Student: The target is Cas2, a CRISPR-associated endoribonuclease from Peptostreptococcaceae. The site is a mostly helical patch beside a loop, and the binder is a nanobody, numbered sequentially.

Target: MFVWVIYDIKLNKTRNRVIKQCKKYGLYRVQKSVFFGDIDLKALGSLKVLIRYIIDFKEDSVYVFPMTKKHLDEARFIGLSFDKSLVTGQTESIFF

Starting binder: QVKLEESGGGSVQAGGSLRLSCAASGHIPSYSAMGWFRQVPGKEREGVARILPAFGLPWYADSVRDRFTISQDNAKNTVYLQMNSLKLEDTAIYYCTLGDLEKITYDESHLVWGQGTQVTVSS

Predicted starting complex, target first:
């Protein structure tokens, strides 16, 4: 399933731990505080547990958004942006 | 319900060592984090160390890094805090904590708390 992980994390050390876990689970860093990729449901569950363990509830926030392939195909990335084909394995397209 | 049984603590001279233990019993969540907070009277509680046993992943406050070590015995649902090179500022009440990370973030307002044990470091 496709997911976005979007965060605002105060401490550099905490942020780097979250970044490490997102990369370990195969997500791509598409912007400074944004990860995106294809992840299975069990792995997503583990990533959520790790994020809940790592962050400071009072200072930090992390949003995890699921996205269907249909919504990804309809999405428009404007400007200097991440190439969707790195996640989908598909080349192109008409919506760049 | 989860119940926490704390042991260890007491008095020691500066530079000495102590080991705290905390055993969980009852219905223990599959993704539980366990650890310690400490409180100096008149001050707010602060996180000391925690571990996520399912991943073997420790966390330490900067003030105790390299002096304290958290470890686990999953067969006994027990975690240990080895406190080495103790300083006067380590004197506090130490509270064992447990959080269910499938439901909540590991933060003081949502944890199960032990009774607390006094650690006193003297010169």
């Amino acid at each position: 399933m496709f997911v976005w992980v979007i965060y605002d994390i105060k401490l550099n050390k905490t942020r780097n731990r979250v970044i490490k876990q997102c990369k370990k689970y195969g997500l791509y860093r598409v912007q400074k505080s944004v990860f995106f990729g294809d992840i299975d449901l069990k792995a997503l569950g583990s990533l959520k547990v790790l994020i809940r363990y790592i962050i400071d509830f009072k200072e930090d926030s992390v949003y995890v958004f699921p996205m269907t392939k249909k919504h990804l195909d309809e999405a428009r990335f404007i400007g200097l942006s991440f190439d969707k084909s790195l996640v989908t394995g598909q080349t192109e397209s008409i919506f760049f | 319900q989860v119940k926490l049984e704390e042991s260890g603590g007491g008095s020691v001279q500066a530079g000495g060592s102590l080991r705290l233990s905390c055993a969980a019993s009852g219905h223990i969540p599959s993704y539980s984090a366990m650890g310690w907070f400490r409180q100096v009277p008149g001050k707010e509680r602060e996180g000391v160390a925690r571990i996520l046993p399912a991943f073997g992943l420790p966390w330490y406050a900067d003030s105790v890094r390299d002096r304290f070590t958290i470890s686990q015995d999953n067969a006994k649902n027990t975690v240990y805090l080895q406190m080495n090179s103790l300083k006067l500022e380590d004197t506090a009440i130490y509270y064992c904590t447990l959080g269910d990370l499938e439901k909540i973030t590991y933060d003081e307002s949502h944890l199960v708390w032990g009774q607390g044990t006094q650690v006193t470091v003297s010169s």

Tutor: Every structure and binding effect here is computed, not measured. Each mutant is made from the incumbent, the best design so far, and only a winner's edits are carried forward.

Student: Does isoleucine in place of both Tyr31 and Leu57 strengthen, weaken or preserve binding? These binder residues touch target Val49 and Tyr53, respectively.

Tutor: Weakens it greatly, by this estimate. No reliable pose emerges; perhaps isoleucine's branching near the backbone fits poorly at one position or both.

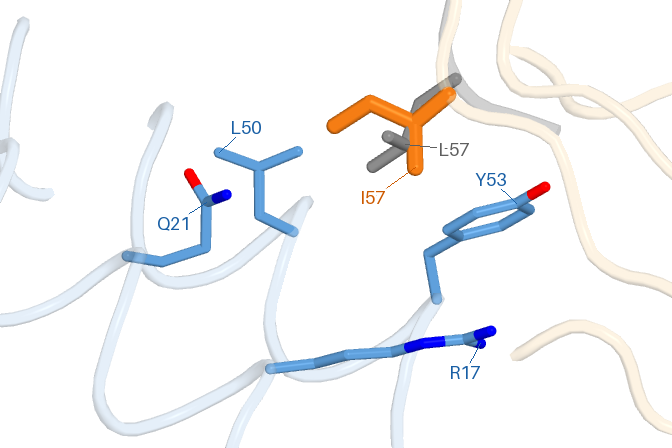
Isoleucine (orange) in place of Leu57 (gray), with target Leu50 and Tyr53 (blue). Only one of the repeated predictions is pictured each time, with dashes for its possible hydrogen bonds; the discussion ignores those that don't recur across predictions.

Student: How do valine in place of Leu52 and alanine in place of Pro58 alter recognition? The leucine meets target Val49 and Tyr53; the proline's backbone hydrogen-bonds to target Arg17.

Tutor: Predicted recognition worsens sharply, leaving placement uncertain. Valine may fall short, or alanine may loosen CDR2.

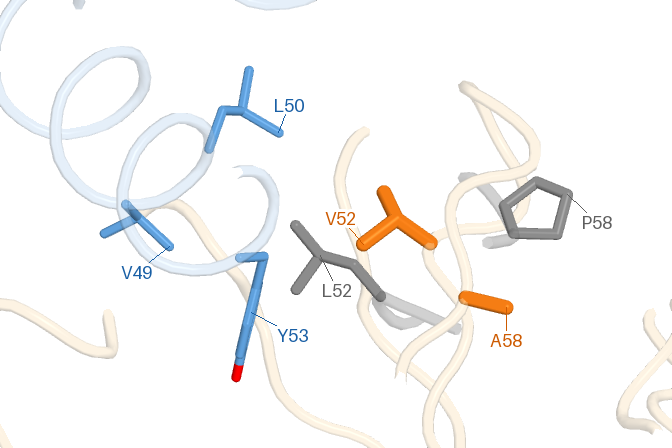
Valine and alanine in place of Leu52 and Pro58, with target Val49 and Tyr53.

Student: Thr105 touches target Arg52 and Phe57, and Glu108 pairs with target Lys58. With tyrosine and tryptophan in their respective places, which binds tighter, mutant or incumbent?

Tutor: The incumbent, as modelled. Tyr105 keeps Arg52 and Trp108 reaches Phe57, but the salt bridge and some CDR2 packing disappear, suggesting that the bulky rings shift the binder.

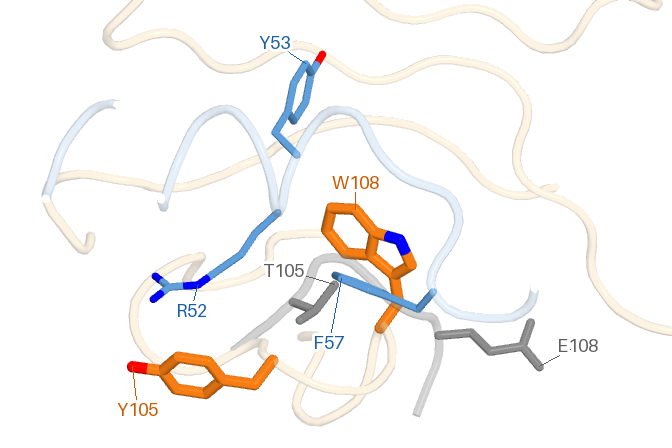
Tyrosine and tryptophan in place of Thr105 and Glu108, with target Arg52 and Phe57.

Student: Phe55 covers target Ser46 and Leu50; Leu101 covers target Val49 and Tyr53. Tell me if proline in place of Phe55 and tyrosine in place of Leu101 compromise binding.

Tutor: Yes, severely, the prediction says, with no dependable pose. Proline may distort CDR2, and tyrosine may crowd the helix.

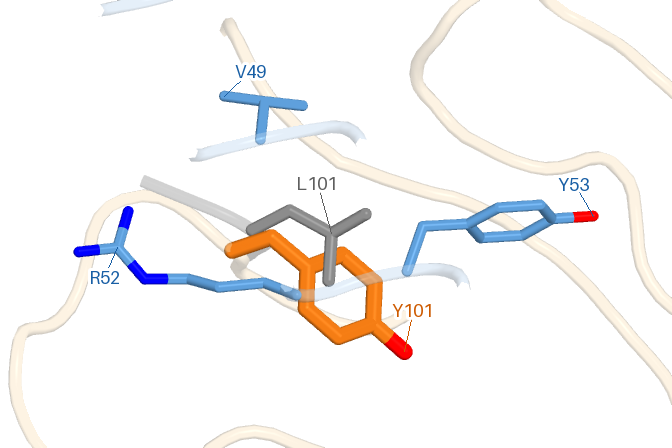
Tyrosine in place of Leu101, with target Val49 and Tyr53.

Student: Arg50 packs against and hydrogen-bonds to target Tyr53. Is binding worse or better with methionine in place of Arg50 and arginine in place of Phe55?

Tutor: Worse is the prediction, and placement is unclear. Losing a side-chain hydrogen bond or putting charge against target Leu50 could be responsible.

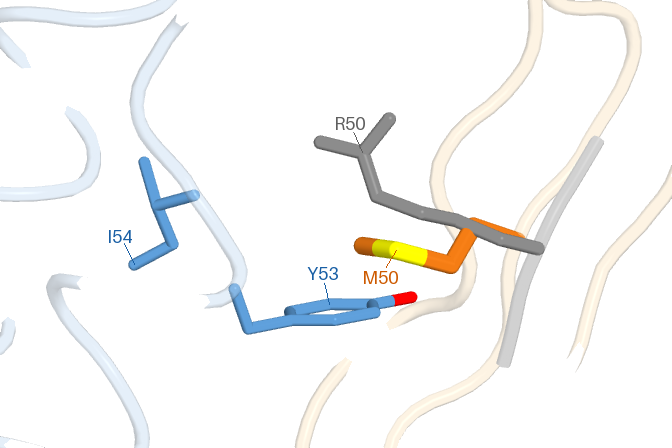
Methionine in place of Arg50, with target Tyr53 and Ile54.

Student: What is your estimate for phenylalanine in place of Pro58 and glutamate in place of Leu101, whose backbones bond to target Arg17 and Arg52?

Tutor: Much weaker predicted binding, without a settled pose. Burying a carboxylate where leucine packed is probably costly, though losing proline may contribute.

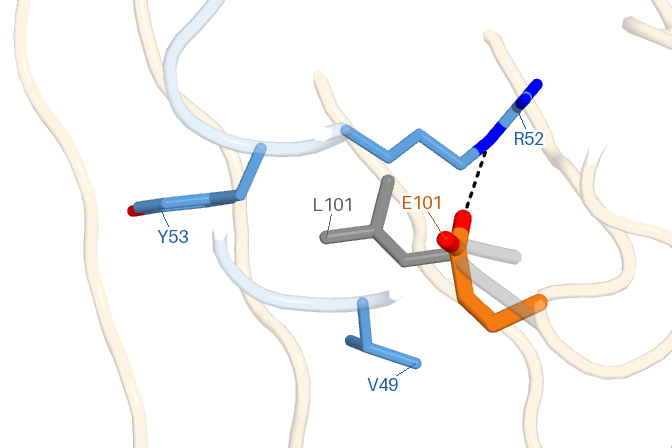
Glutamate in place of Leu101, with target Val49, Arg52 and Tyr53.

Student: Glu102 bonds through its backbone to target Arg52, while Lys103 has no steady partner. How does arginine in place of each alter recognition?

Tutor: Modelled recognition worsens. The backbone bond moves to Arg103, and binder Thr105 and Asp107 lose packing. Added positive charge may sit badly beside Arg52.

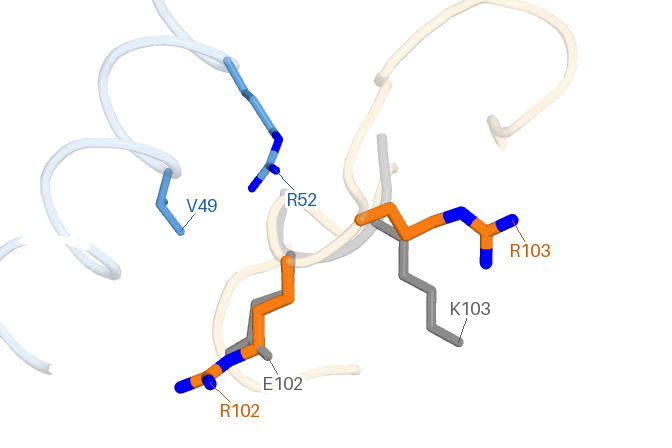
Arginine in place of Glu102 and Lys103, with target Val49 and Arg52.

Student: Take lysine in place of Ser30, which lacks steady contacts, with arginine in place of Glu102 and leucine in place of Thr105, both touching target Arg52. Which design binds tighter?

Tutor: The incumbent is expected to. The mutant has no trustworthy pose to explain why, though repulsion between arginines is again plausible.

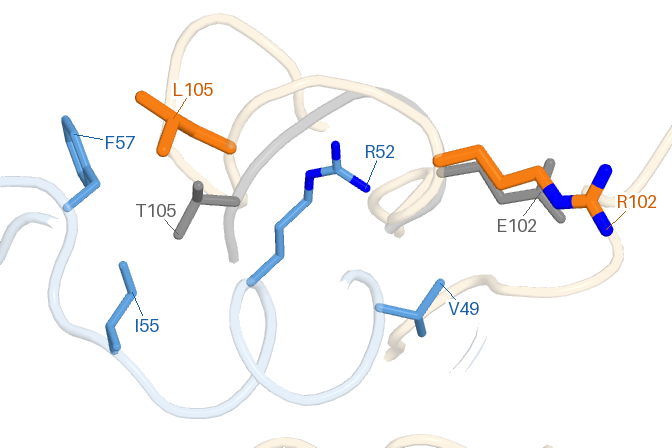
Leucine and arginine in place of Thr105 and Glu102, with target Arg52 and Phe57.

Student: Do threonine in place of Ile51, tyrosine in place of Leu57 and glutamate in place of Trp59 compromise binding? Ile51 grazes target Tyr53; the others bond to it through their backbones.

Tutor: Yes, predicted binding suffers. Tyr57 adds packing against target Leu50 and Glu59 pairs with target Arg17, but backbone bonds from binder Pro58 and Glu102 vanish. The salt bridge may not repay the cost of stripping water from glutamate.

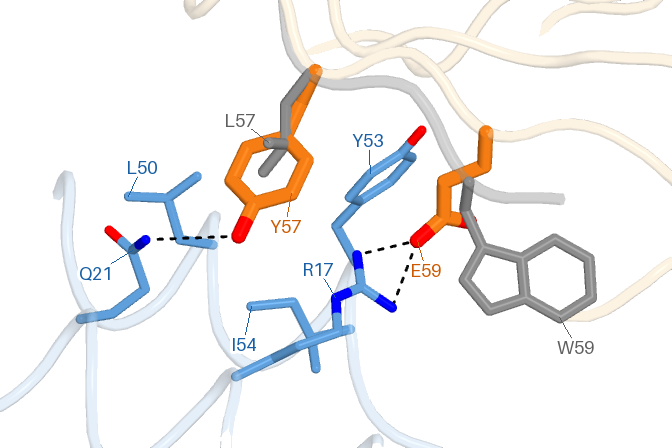
Tyrosine and glutamate in place of Leu57 and Trp59, with target Arg17, Leu50 and Tyr53.

Student: Is it worse or better with serine in place of Phe55, glutamate in place of Ile104 and leucine in place of Thr105? Ile104 only brushes target Arg52.

Tutor: Far worse, by prediction, with no clear placement. Serine probably cannot replace the ring's coverage of target Leu50, though the edits aren't separated.

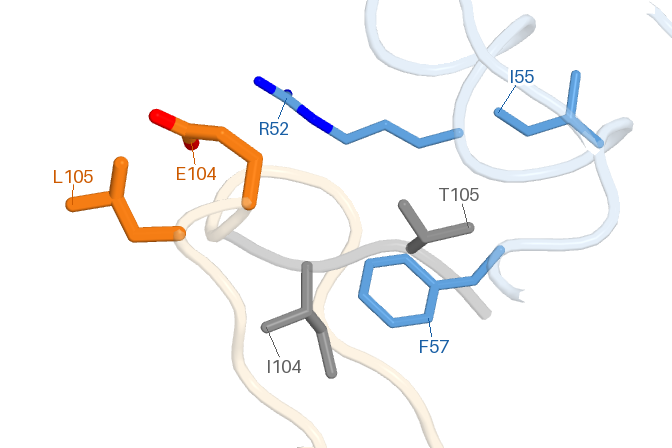
Leucine and glutamate in place of Thr105 and Ile104, with target Arg52 and Phe57.

Student: Do arginine in place of Tyr31, which rests on target Val49, and threonine in place of Ile104 strengthen or weaken binding?

Tutor: Strengthen it, by this estimate, making a new incumbent. Arg31 keeps Val49 and hydrogen-bonds to target Ser46, which may help. Thr104 still only brushes the target, and binder Glu108 loses its salt bridge.

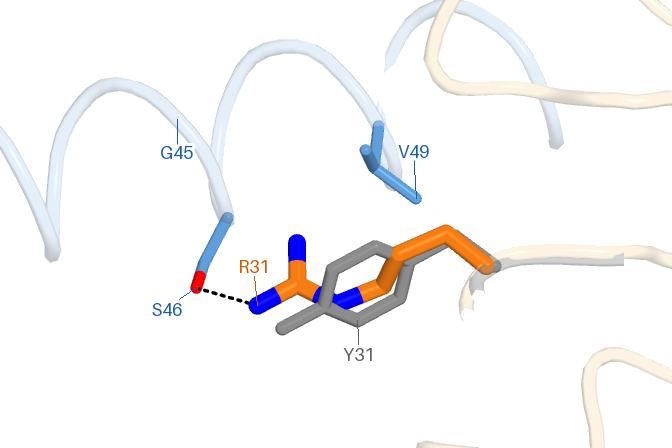
Arginine in place of Tyr31, with target Ser46 and Val49.

Student: How do tyrosine in place of Leu57 and methionine in place of Trp59, both partners of target Tyr53, alter recognition?

Tutor: Predicted recognition improves, so both stay. Tyr57 lies against target Leu50, Tyr53 and Ile54, and Met59 against target Arg17, Tyr53 and Ile54; binder Leu52 also gains contacts. Flexible, uncharged methionine may suit this largely nonpolar patch better than glutamate, although those mutants differ elsewhere too.

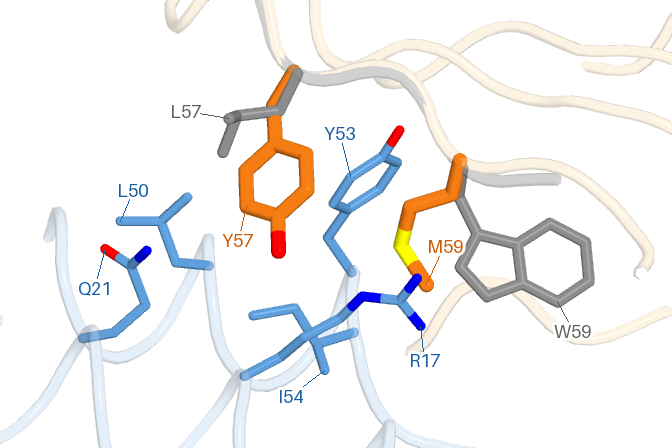
Tyrosine and methionine in place of Leu57 and Trp59, with target Arg17, Leu50, Tyr53 and Ile54.

Student: Compare the incumbent with a mutant carrying leucine in place of that Tyr57 and valine in place of Gly99, which has no steady contact. Which binds tighter?

Tutor: The incumbent, by a wide computed margin; the mutant's pose is unresolved. Losing the ring's packing may hurt, but leucine served earlier, so the explanation is incomplete.

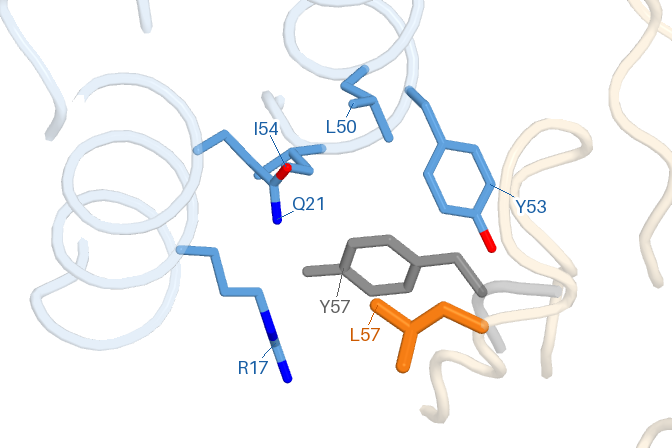
Leucine in place of Tyr57, with target Leu50, Tyr53 and Ile54.

Student: Tell me if leucine in place of Phe55, over target Ser46 and Leu50, and alanine in place of the barely engaged Thr104 compromise binding.

Tutor: Yes, badly, as modelled, with no reliable pose. Hydrophobicity alone may not replace the ring, though alanine could share the blame.

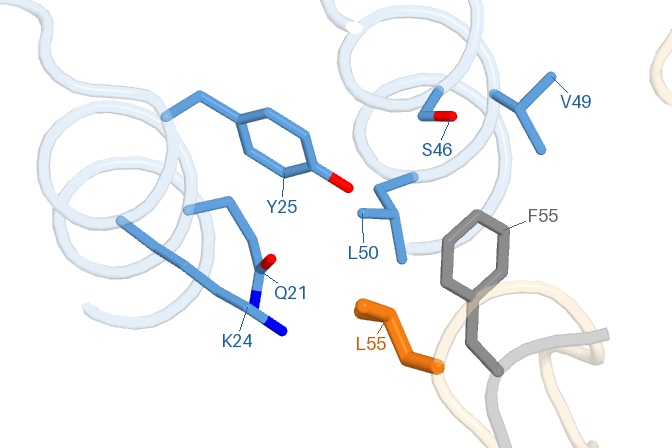
Leucine in place of Phe55, with target Tyr25, Ser46 and Leu50.

Student: Is binding worse or better with proline in place of Phe55 and isoleucine in place of Thr105, the neighbour of target Arg52 and Phe57?

Tutor: Much worse is expected, and placement is uncertain. Proline removes the aromatic surface and constrains the backbone; either could matter.

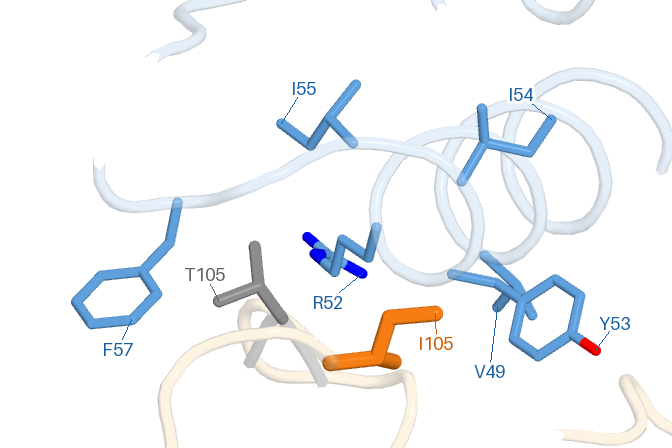
Isoleucine in place of Thr105, with target Arg52 and Phe57.

Student: What is your estimate for methionine in place of Arg31, valine in place of Gly99 and asparagine in place of Thr105? Arg31 currently contacts target Ser46 and Val49.

Tutor: Stronger predicted binding, and all three carry forward. Met31 keeps only Val49, Asn105 keeps only target Phe57, and Val99 has no steady partner. The contacts don't explain the gain.

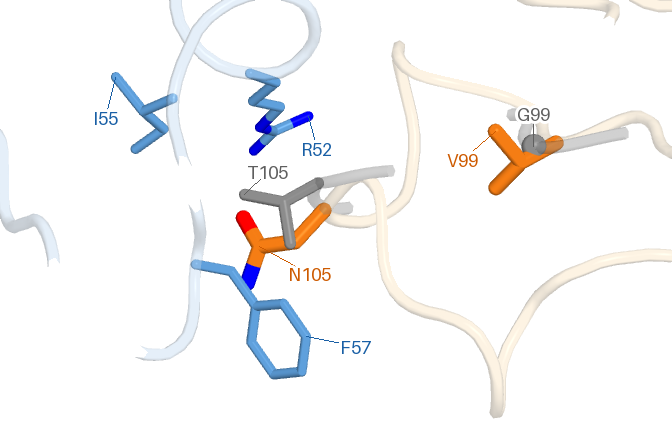
Asparagine and valine in place of Thr105 and Gly99, with target Arg52 and Phe57.

Student: How do glycine in place of Leu101, on target Val49 and Tyr53, and leucine in place of Asn105, on target Phe57, alter recognition?

Tutor: Computed recognition worsens. Leu105 reaches target Arg52, Ile55 and Phe57, but Gly101 scarcely meets the helix. Extra packing at the edge apparently cannot offset a central gap.

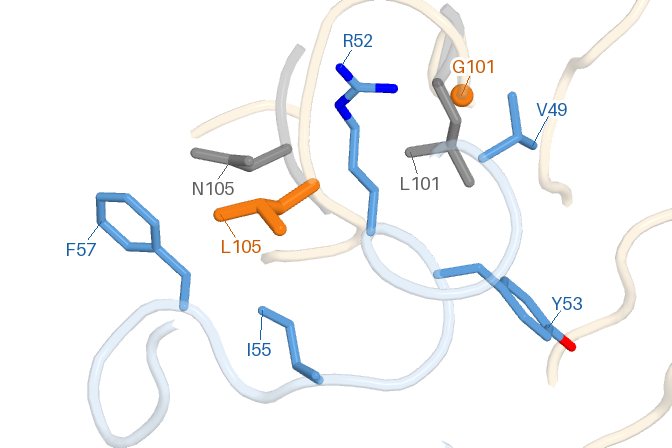
Leucine and glycine in place of Asn105 and Leu101, with target Val49, Tyr53 and Phe57.

Student: Take lysine in place of Arg50, which holds target Tyr53, and phenylalanine in place of Leu111, which lacks steady contacts. Which design binds tighter?

Tutor: The mutant, by prediction, and it becomes the incumbent. Lys50 preserves the hydrogen bonds and packing with Tyr53, while Phe111 finds no steady partner, so the cause is unclear.

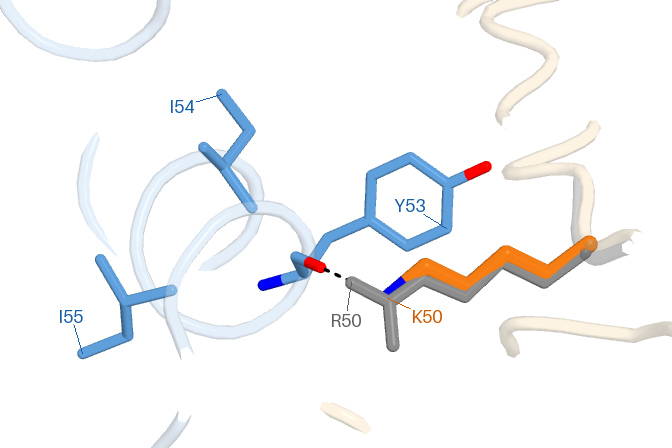
Lysine in place of Arg50, with target Tyr53 and Ile54.

Student: Which design is best overall?

Tutor: That one, with a confidently modelled interface and far better predicted binding than the start. It carries Met31, Lys50, Tyr57, Met59, Val99, Thr104, Asn105 and Phe111.

Final binder: QVKLEESGGGSVQAGGSLRLSCAASGHIPSMSAMGWFRQVPGKEREGVAKILPAFGYPMYADSVRDRFTISQDNAKNTVYLQMNSLKLEDTAIYYCTLVDLEKTNYDESHFVWGQGTQVTVSS

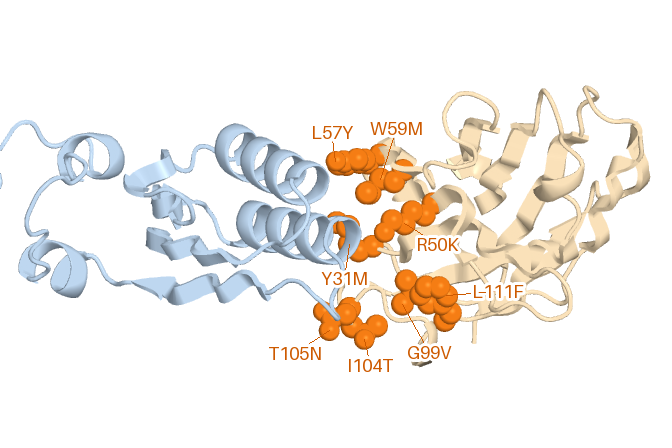
The final complex, target pale blue and binder pale orange, with changed side chains as orange spheres.

Student: What does this target want from a binder?

Tutor: The predictions favor nonpolar coverage of target Val49, Leu50, Tyr53 and Ile54, with hydrogen bonds around Tyr53. On the binder, that means aromatic rings at 55 and 57, leucines at 52 and 101, methionine at 59 and a long hydrogen-bond donor at 50. CDR3 adds backbone bonds to target Arg52 and packing against target Phe57, while binder position 31 accepts long side chains over Val49.

They disfavor replacing binder Phe55 or Leu101, or introducing arginine at 102 or glutamate at 59. Because every mutant combines edits, each preference remains an inference.